Shaping a nanobody against a MipA/OmpV family protein

The surface this nanobody covers is a stretch of beta strands and adjoining loops, where nonpolar side chains lie among polar and charged ones. It belongs to the target, a MipA/OmpV family protein from Ignatzschineriaceae.

Target sequence: MKLSSKLILALGFSGLTTIAQADSLSLGLIGEIDQSPYIGVDHDNNVKPYINYESPYLYIDGLEAGFYLHQSAMQQLTLGVLYDETGFKPKHSDNWQMKQLDRRKYSAMATLDYTVITSFGAFGATLNHDILGRSKGTTFAVNYSVAQTFDKLTVMPSIGLTWQDRRYNNYYYGITEAESKRSGLAQYKSKQGINPYIELNLSYQATPKWQIMGTARYDHLNKQIRRSPMVNRNNLYSLQLGFAYQF

Starting nanobody: EVQLVESGGGLVQAGGSLRLFCAASGFPFLDVFYAWLRQAPGKRREWVAMIYPGGSTEYADSVKDRFTISRDNAKNTVSLQMNSLKPEDTAIYFCAAEWFSFTRSRGKYDHWGQGTQVTVSS

This is the structural model for those sequences.
Amino acid sequence: MKLSSKLILALGFSGLTTIAQADSLSLGLIGEIDQSPYIGVDHDNNVKPYINYESPYLYIDGLEAGFYLHQSAMQQLTLGVLYDETGFKPKHSDNWQMKQLDRRKYSAMATLDYTVITSFGAFGATLNHDILGRSKGTTFAVNYSVAQTFDKLTVMPSIGLTWQDRRYNNYYYGITEAESKRSGLAQYKSKQGINPYIELNLSYQATPKWQIMGTARYDHLNKQIRRSPMVNRNNLYSLQLGFAYQF
Amino acid sequence: EVQLVESGGGLVQAGGSLRLFCAASGFPFLDVFYAWLRQAPGKRREWVAMIYPGGSTEYADSVKDRFTISRDNAKNTVSLQMNSLKPEDTAIYFCAAEWFSFTRSRGKYDHWGQGTQVTVSS
């Protein structure tokens, strides 16, 4: 589930060297392994380019781009667009009934993100809404993160909850009457649900210019997803490992 | 509010030594990275040395083996020992700080002092 994954930005000394500059750019590569919830679909392995661009007013970070609406030492509010890579491709399943279903497509989400930093960690809230007409659904997440730096290594464990509305869950995990008749799978209309998750982000500043980053994430699927005839897993994991050069 | 105050600058003969100090206050409750930067007239600001929360250090090639950065976390102070000074080390020296951000790819805070002048005469 990539929508809620965050890559740790290095506390790079490149930031200190750009104090008088408006922009920064990092380029790199990320390898990832994502477990699918869908019957007959194994995990997905991928390597893709990573781009980070920062200015005082806007950002690009991986699959998200947006604007800083408010930004201070202890608070940040952003409004942007996120490419949501949640989906299902029937031909990738080895299950003959799942092959008869319609594709569930990736989407673009309007995203509003708020973070506040306190003496005992950071609290985040993220609101997403589908803007490509896939699910027309809404998700909302809250999280709590702490961080500890061991010299060049920063470790950031997080816990959180992701709420997904009826429309989101129906598009990705529901089965229409037509699909049911075609596949033999039971028709299913999902409801809203909450997925608790844990996440671990790692950042290693190998040099002032080179950063290594990693993410491990584990989601517990809510009952509305687990009850879907398309789904045979209770939990999902995701692993990412990458590196980036700060220009 | 975070405040950084540099001191210890002055005029010194080539080959001499100076020790700069930076007093820091108002820090957030996060692990802090410190750096020294310098800016010569008409040139852009360049980093000189940095020190990680655990004590590891990095130096610009132009000052390696001549300068030593150190920190005292209990007092929130950072120092820069500058030995074998050269006329090209003449600049305003700034102490800067940065800390881990919980946000992905967000804006930065510029946290540095007003600087202390170092002048090396030949």

Every structure and effect on binding described here comes from computation, not experiment. Residues are numbered sequentially along each chain, without an antibody numbering scheme. Each round mutates the parent, meaning the best binder so far, whose antigen-binding loops are CDR1, CDR2 and CDR3.

1. Problem: Is mutating serine 56 to lysine in CDR2 an improvement or a regression? Solution: A predicted regression, so the parent stays. Ser56 hydrogen-bonds to the target's Asp151 through both backbone and side chain. Lysine might seem a natural partner for aspartate, but the variant cannot be placed reliably on the target, suggesting that the short hydroxyl side chain fits better.

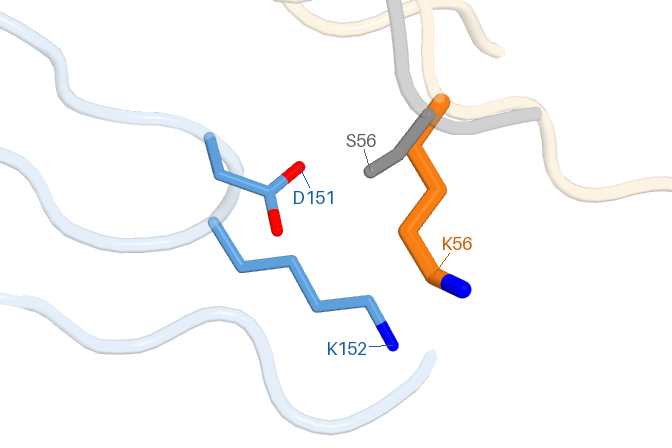
Serine 56 to lysine, with the old side chain gray, the new one orange, and target residues Asp151 and Lys152 blue. The close-ups each come from a single predicted structure, whose polar contacts are dashed; the text follows the consensus of the predictions, so the two can differ.

2. Problem: Is arginine 106 to glycine in CDR3 worth making? Solution: Probably, yes. A gain in binding is predicted, and the variant becomes the parent. The arginine only grazes the target's Leu9, Glu54, Tyr68 and Gln71, whereas the glycine backbone hydrogen-bonds to Gln71. Shedding a bulky, little-used side chain may let the loop settle closer.

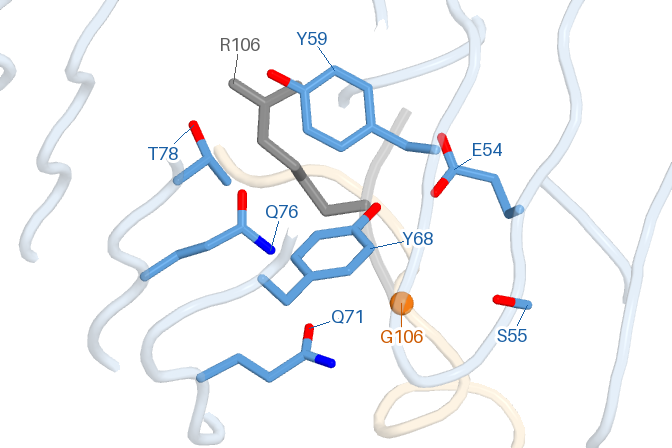
Arginine 106 to glycine, with target residues including Glu54, Tyr68 and Gln71.

3. Problem: How does phenylalanine 29 to methionine in CDR1 alter the interaction? Solution: It is predicted to weaken, and the mutation is dropped. The ring rests against the target's Ile117, Thr118 and Ser119, while methionine finds no lasting contact. Both are nonpolar, so the ring's broad, rigid shape probably matters.

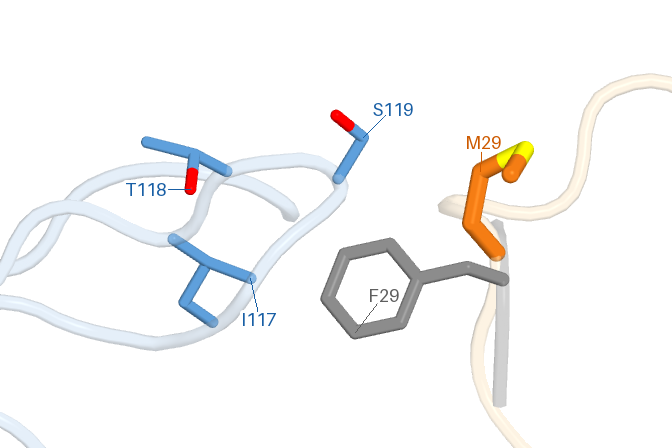
Phenylalanine 29 to methionine, beside target residues Ile117, Thr118 and Ser119.

4. Problem: After mutating threonine 103 to valine in CDR3, does the binder attach better? Solution: Yes, it is predicted to, and valine is carried forward. It keeps threonine's contacts with the target's Gln76 and Thr115 and adds Ile117, while binder Arg104 gains contact with target Asp61. Replacing a hydroxyl with a methyl preserves the branched shape and plausibly suits the nonpolar isoleucine.

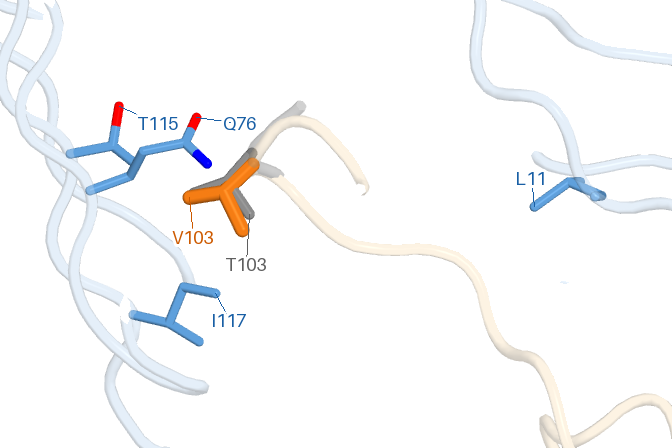
Threonine 103 to valine, with target residues Leu11, Gln76, Thr115 and Ile117.

5. Problem: Does valine 103 to arginine hurt or help binding? Solution: It hurts predicted binding greatly, so valine stays. Arginine retains the target's Gln76 and forms a salt bridge with Asp113, but gives up Thr115 and Ile117. The binder shifts, gaining some contacts while its Pro53 and Arg104 lose target Asp151 and Asp61, respectively. The salt bridge apparently cannot repay the disturbed fit.

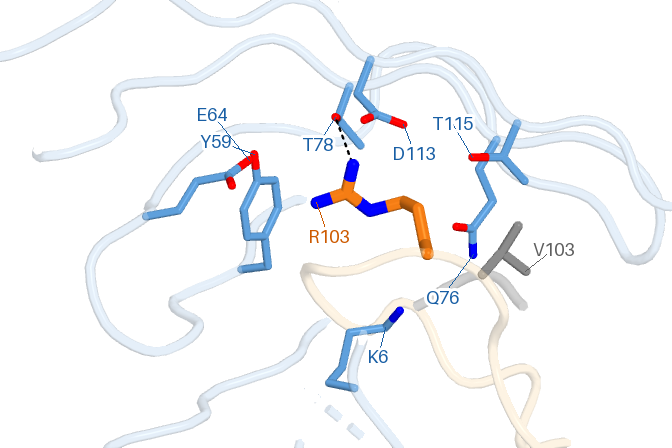
Valine 103 to arginine, with target residues including Gln76, Asp113 and Thr115.

6. Problem: Are phenylalanine 102 to isoleucine and glycine 107 to alanine, made together in CDR3, harmful or helpful? Solution: Very harmful in the prediction, and neither is kept. The parent's Phe102 lies across the target's Ile117, Gly121, Ala122, Ser145, Val146, Ala147 and Met156, while binder Gly107 only skims the surface. The variant has no dependable bound arrangement. Losing the ring from this largely nonpolar patch is a plausible cause, but alanine could also strain the loop, and the effects cannot be separated.

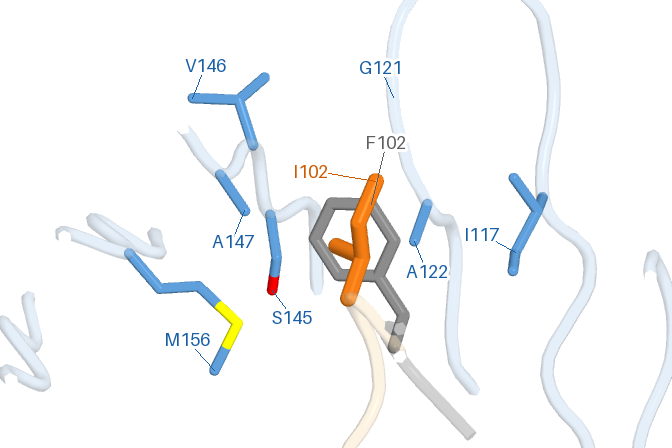
Phenylalanine 102 to isoleucine, with target residues including Ile117, Ala122, Val146 and Met156.

7. Problem: Is tyrosine 109 to asparagine in CDR3 an improvement or a regression? Solution: Neither; predicted binding is on par, and the parent is retained. Neither side chain holds a consistent contact with the target. The binder shifts, its Phe29 gaining target Met74, Thr118 and Ser119 as its Pro53 loses target Asp151, changes that may offset each other.

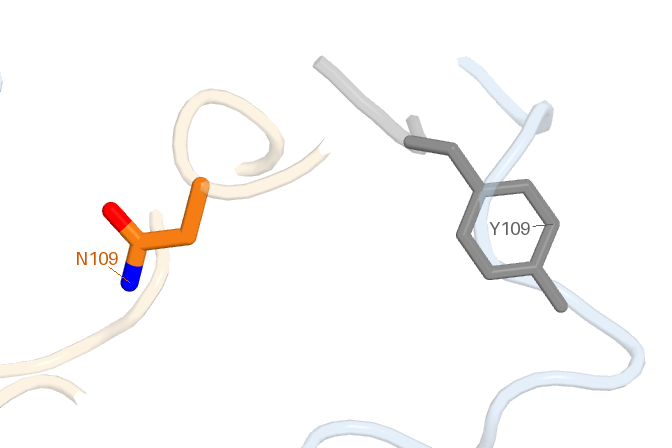
Tyrosine 109 to asparagine, with the old binder laid onto the new pose and no target residue close enough to draw.

8. Problem: Is valine 103 to alanine worthwhile? Solution: Probably not; binding is predicted to fall, and valine remains. Alanine still touches the target's Gln76 but no longer reaches Thr115 or Ile117. A new backbone hydrogen bond from binder Gly106 to target Tyr68 seems insufficient to replace that packing.

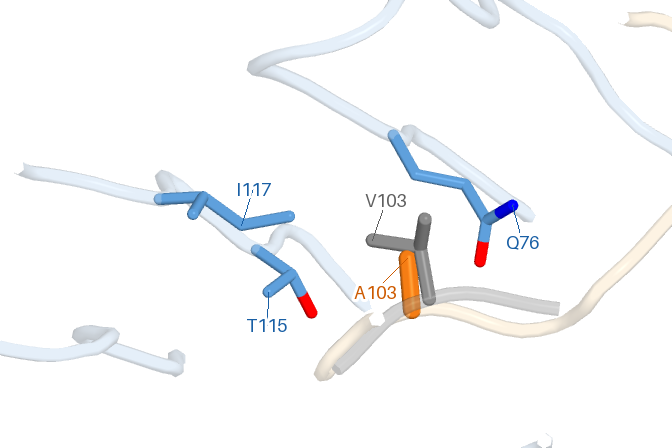
Valine 103 to alanine, beside target residues Gln76, Thr115 and Ile117.

9. Problem: What does proline 53 to valine in CDR2 do to the interaction? Solution: It enhances the modelled interaction, giving a new parent. Both residues touch the target's Thr149 and Asp151, so local contacts do not explain the gain. The binder repositions: its Met50 trades target Phe13 for Leu16, and its Glu98 touches that leucine and hydrogen-bonds to the backbone of target Ser14. Releasing proline's backbone constraint may permit this adjustment.

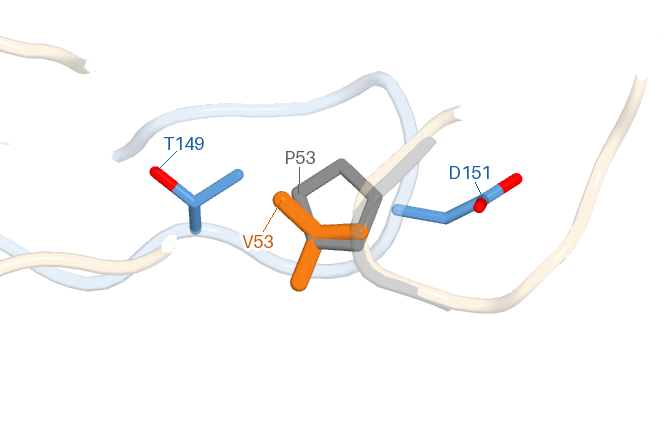
Proline 53 to valine, beside target residues Thr149 and Asp151.

10. Problem: With aspartate 31 to alanine in CDR1, does the binder attach better than before? Solution: No, it is expected to attach less well, so aspartate stays. Alanine loses the contact with target Thr149, although binder Val32 takes it up. The binder's Glu98 also parts from target Phe13, Ser14 and Leu16, so the cost may extend beyond the mutated site.

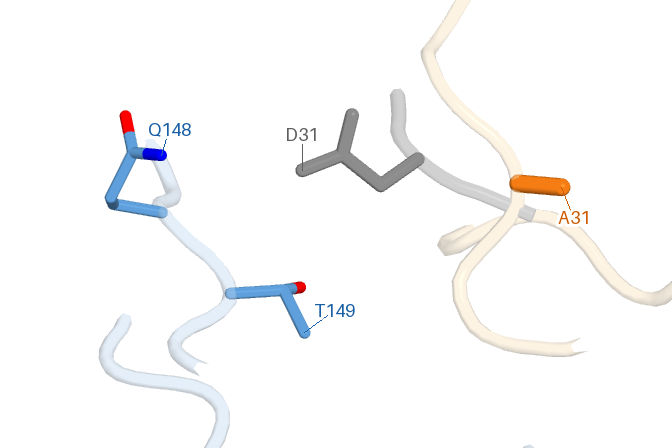
Aspartate 31 to alanine, beside target residues Gln148 and Thr149.

11. Problem: Now that the parent carries Val53, does valine 103 to arginine hurt or help? Solution: It again hurts predicted binding severely and is discarded. This time arginine touches the target's Gln76 and Ile117, losing Thr115 and forming no salt bridge. The binder shifts, and its Phe33, Ala35 and Met50 lose contacts with target Phe13 or Leu16. A similar result in both parents suggests that a long, charged side chain fits poorly here.

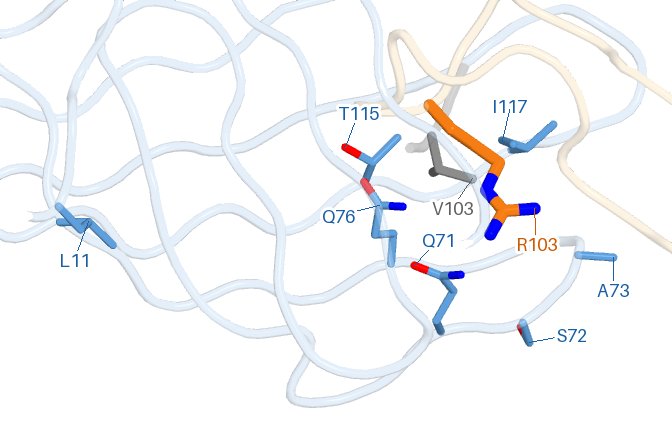
Valine 103 to arginine, with target residues including Gln76, Thr115 and Ile117.

12. Problem: Is combining glutamate 58 to aspartate in CDR2 with tyrosine 109 to arginine in CDR3 harmful or helpful? Solution: Helpful, as computed, and both enter the parent. Asp58 preserves the salt bridge to target Lys152 and the contact with target Pro208. Where tyrosine only brushes the target's Gln21, arginine hydrogen-bonds to its Gln71. Binder Phe33 also gains target Gln205, and binder Val53 forms a backbone-to-backbone hydrogen bond with target Asp151. Arginine's reach may contribute, but neither mutation can be credited alone.

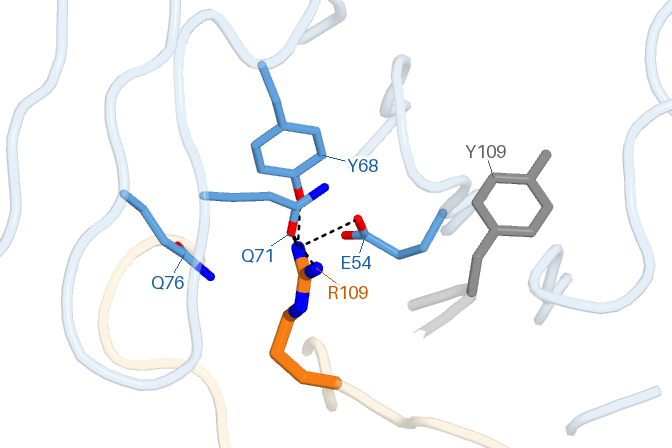
Tyrosine 109 to arginine, with the old binder laid onto the new pose, near target residues Glu54, Tyr68, Gln71 and Gln76.

13. Problem: Does glycine 54 to isoleucine in CDR2 mark an improvement or a regression? Solution: A large predicted regression, leaving the parent unchanged. The Gly54 backbone hydrogen-bonds to target Asp151, and with isoleucine no trustworthy complex emerges. Glycine allows backbone angles that branched residues resist, so the mutation may distort or crowd this turn.

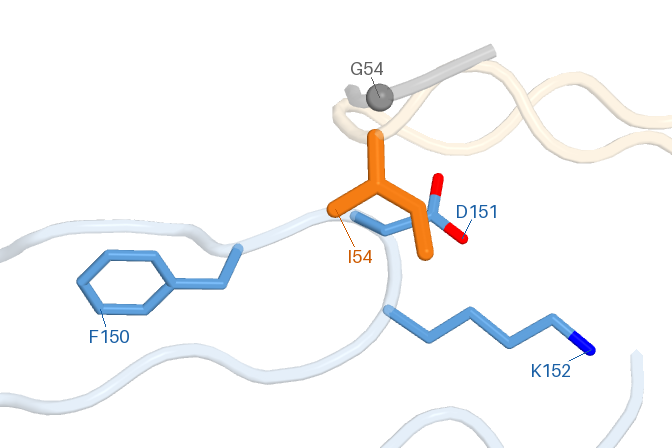
Glycine 54 to isoleucine, with the variant laid onto the parent's pose, near target residues Phe150, Asp151 and Lys152.

14. Problem: Is it worth pairing tyrosine 52 to glutamine in CDR2 with lysine 108 to tyrosine in CDR3? Solution: Probably not; binding is predicted to fall sharply, and the parent stands. Its Tyr52 lies against the target's Asp151, Lys152 and Gln205, and its Lys108 hydrogen-bonds to target Gln205 and Gln246. The variant's placement is too uncertain to interpret. Losing the ring's packing, the amine's hydrogen bonds, or both could be responsible.

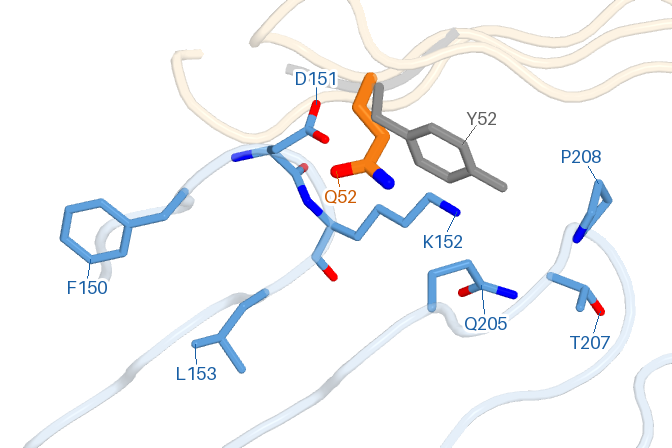
Tyrosine 52 to glutamine, with the variant laid onto the parent's pose, near target residues including Asp151, Lys152 and Gln205.

The best design comes from round 12 and is predicted to bind far better than the start, with a confidently modelled interface. It carries proline 53 to valine, glutamate 58 to aspartate, threonine 103 to valine, arginine 106 to glycine and tyrosine 109 to arginine.

Final nanobody: EVQLVESGGGLVQAGGSLRLFCAASGFPFLDVFYAWLRQAPGKRREWVAMIYVGGSTDYADSVKDRFTISRDNAKNTVSLQMNSLKPEDTAIYFCAAEWFSFVRSGGKRDHWGQGTQVTVSS

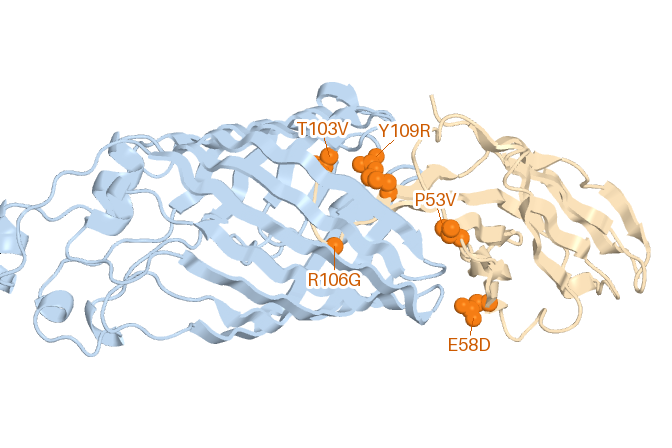
The whole final complex, with the target pale blue, the binder pale orange, and side chains that differ from the start as orange spheres.

Against this target, the predictions favor a CDR2 whose backbone, from Val53 through Ser56, hydrogen-bonds to target Asp151, with glycine at binder position 54 and serine at 56. Alongside, the binder's Tyr52 and an acidic residue at 58 engage target Lys152. In CDR1, they favor phenylalanine at 29, against target Thr118 and Ser119, and aspartate at 31, against target Thr149.

In CDR3, the favored design spreads the Phe102 ring over the patch around target Ala147 and Met156. It has a compact, branched, nonpolar side chain at 103, beside target Gln76 and Thr115, and glycine at 106. Long hydrogen-bond donors at binder positions 108 and 109 reach the target's glutamines.

The predictions argue against arginine or alanine at binder position 103, bulky replacements at 54 or 56, methionine at 29 and alanine at 31. Changes at 52, 102, 107 and 108 also call for caution, although that evidence comes only from paired mutations.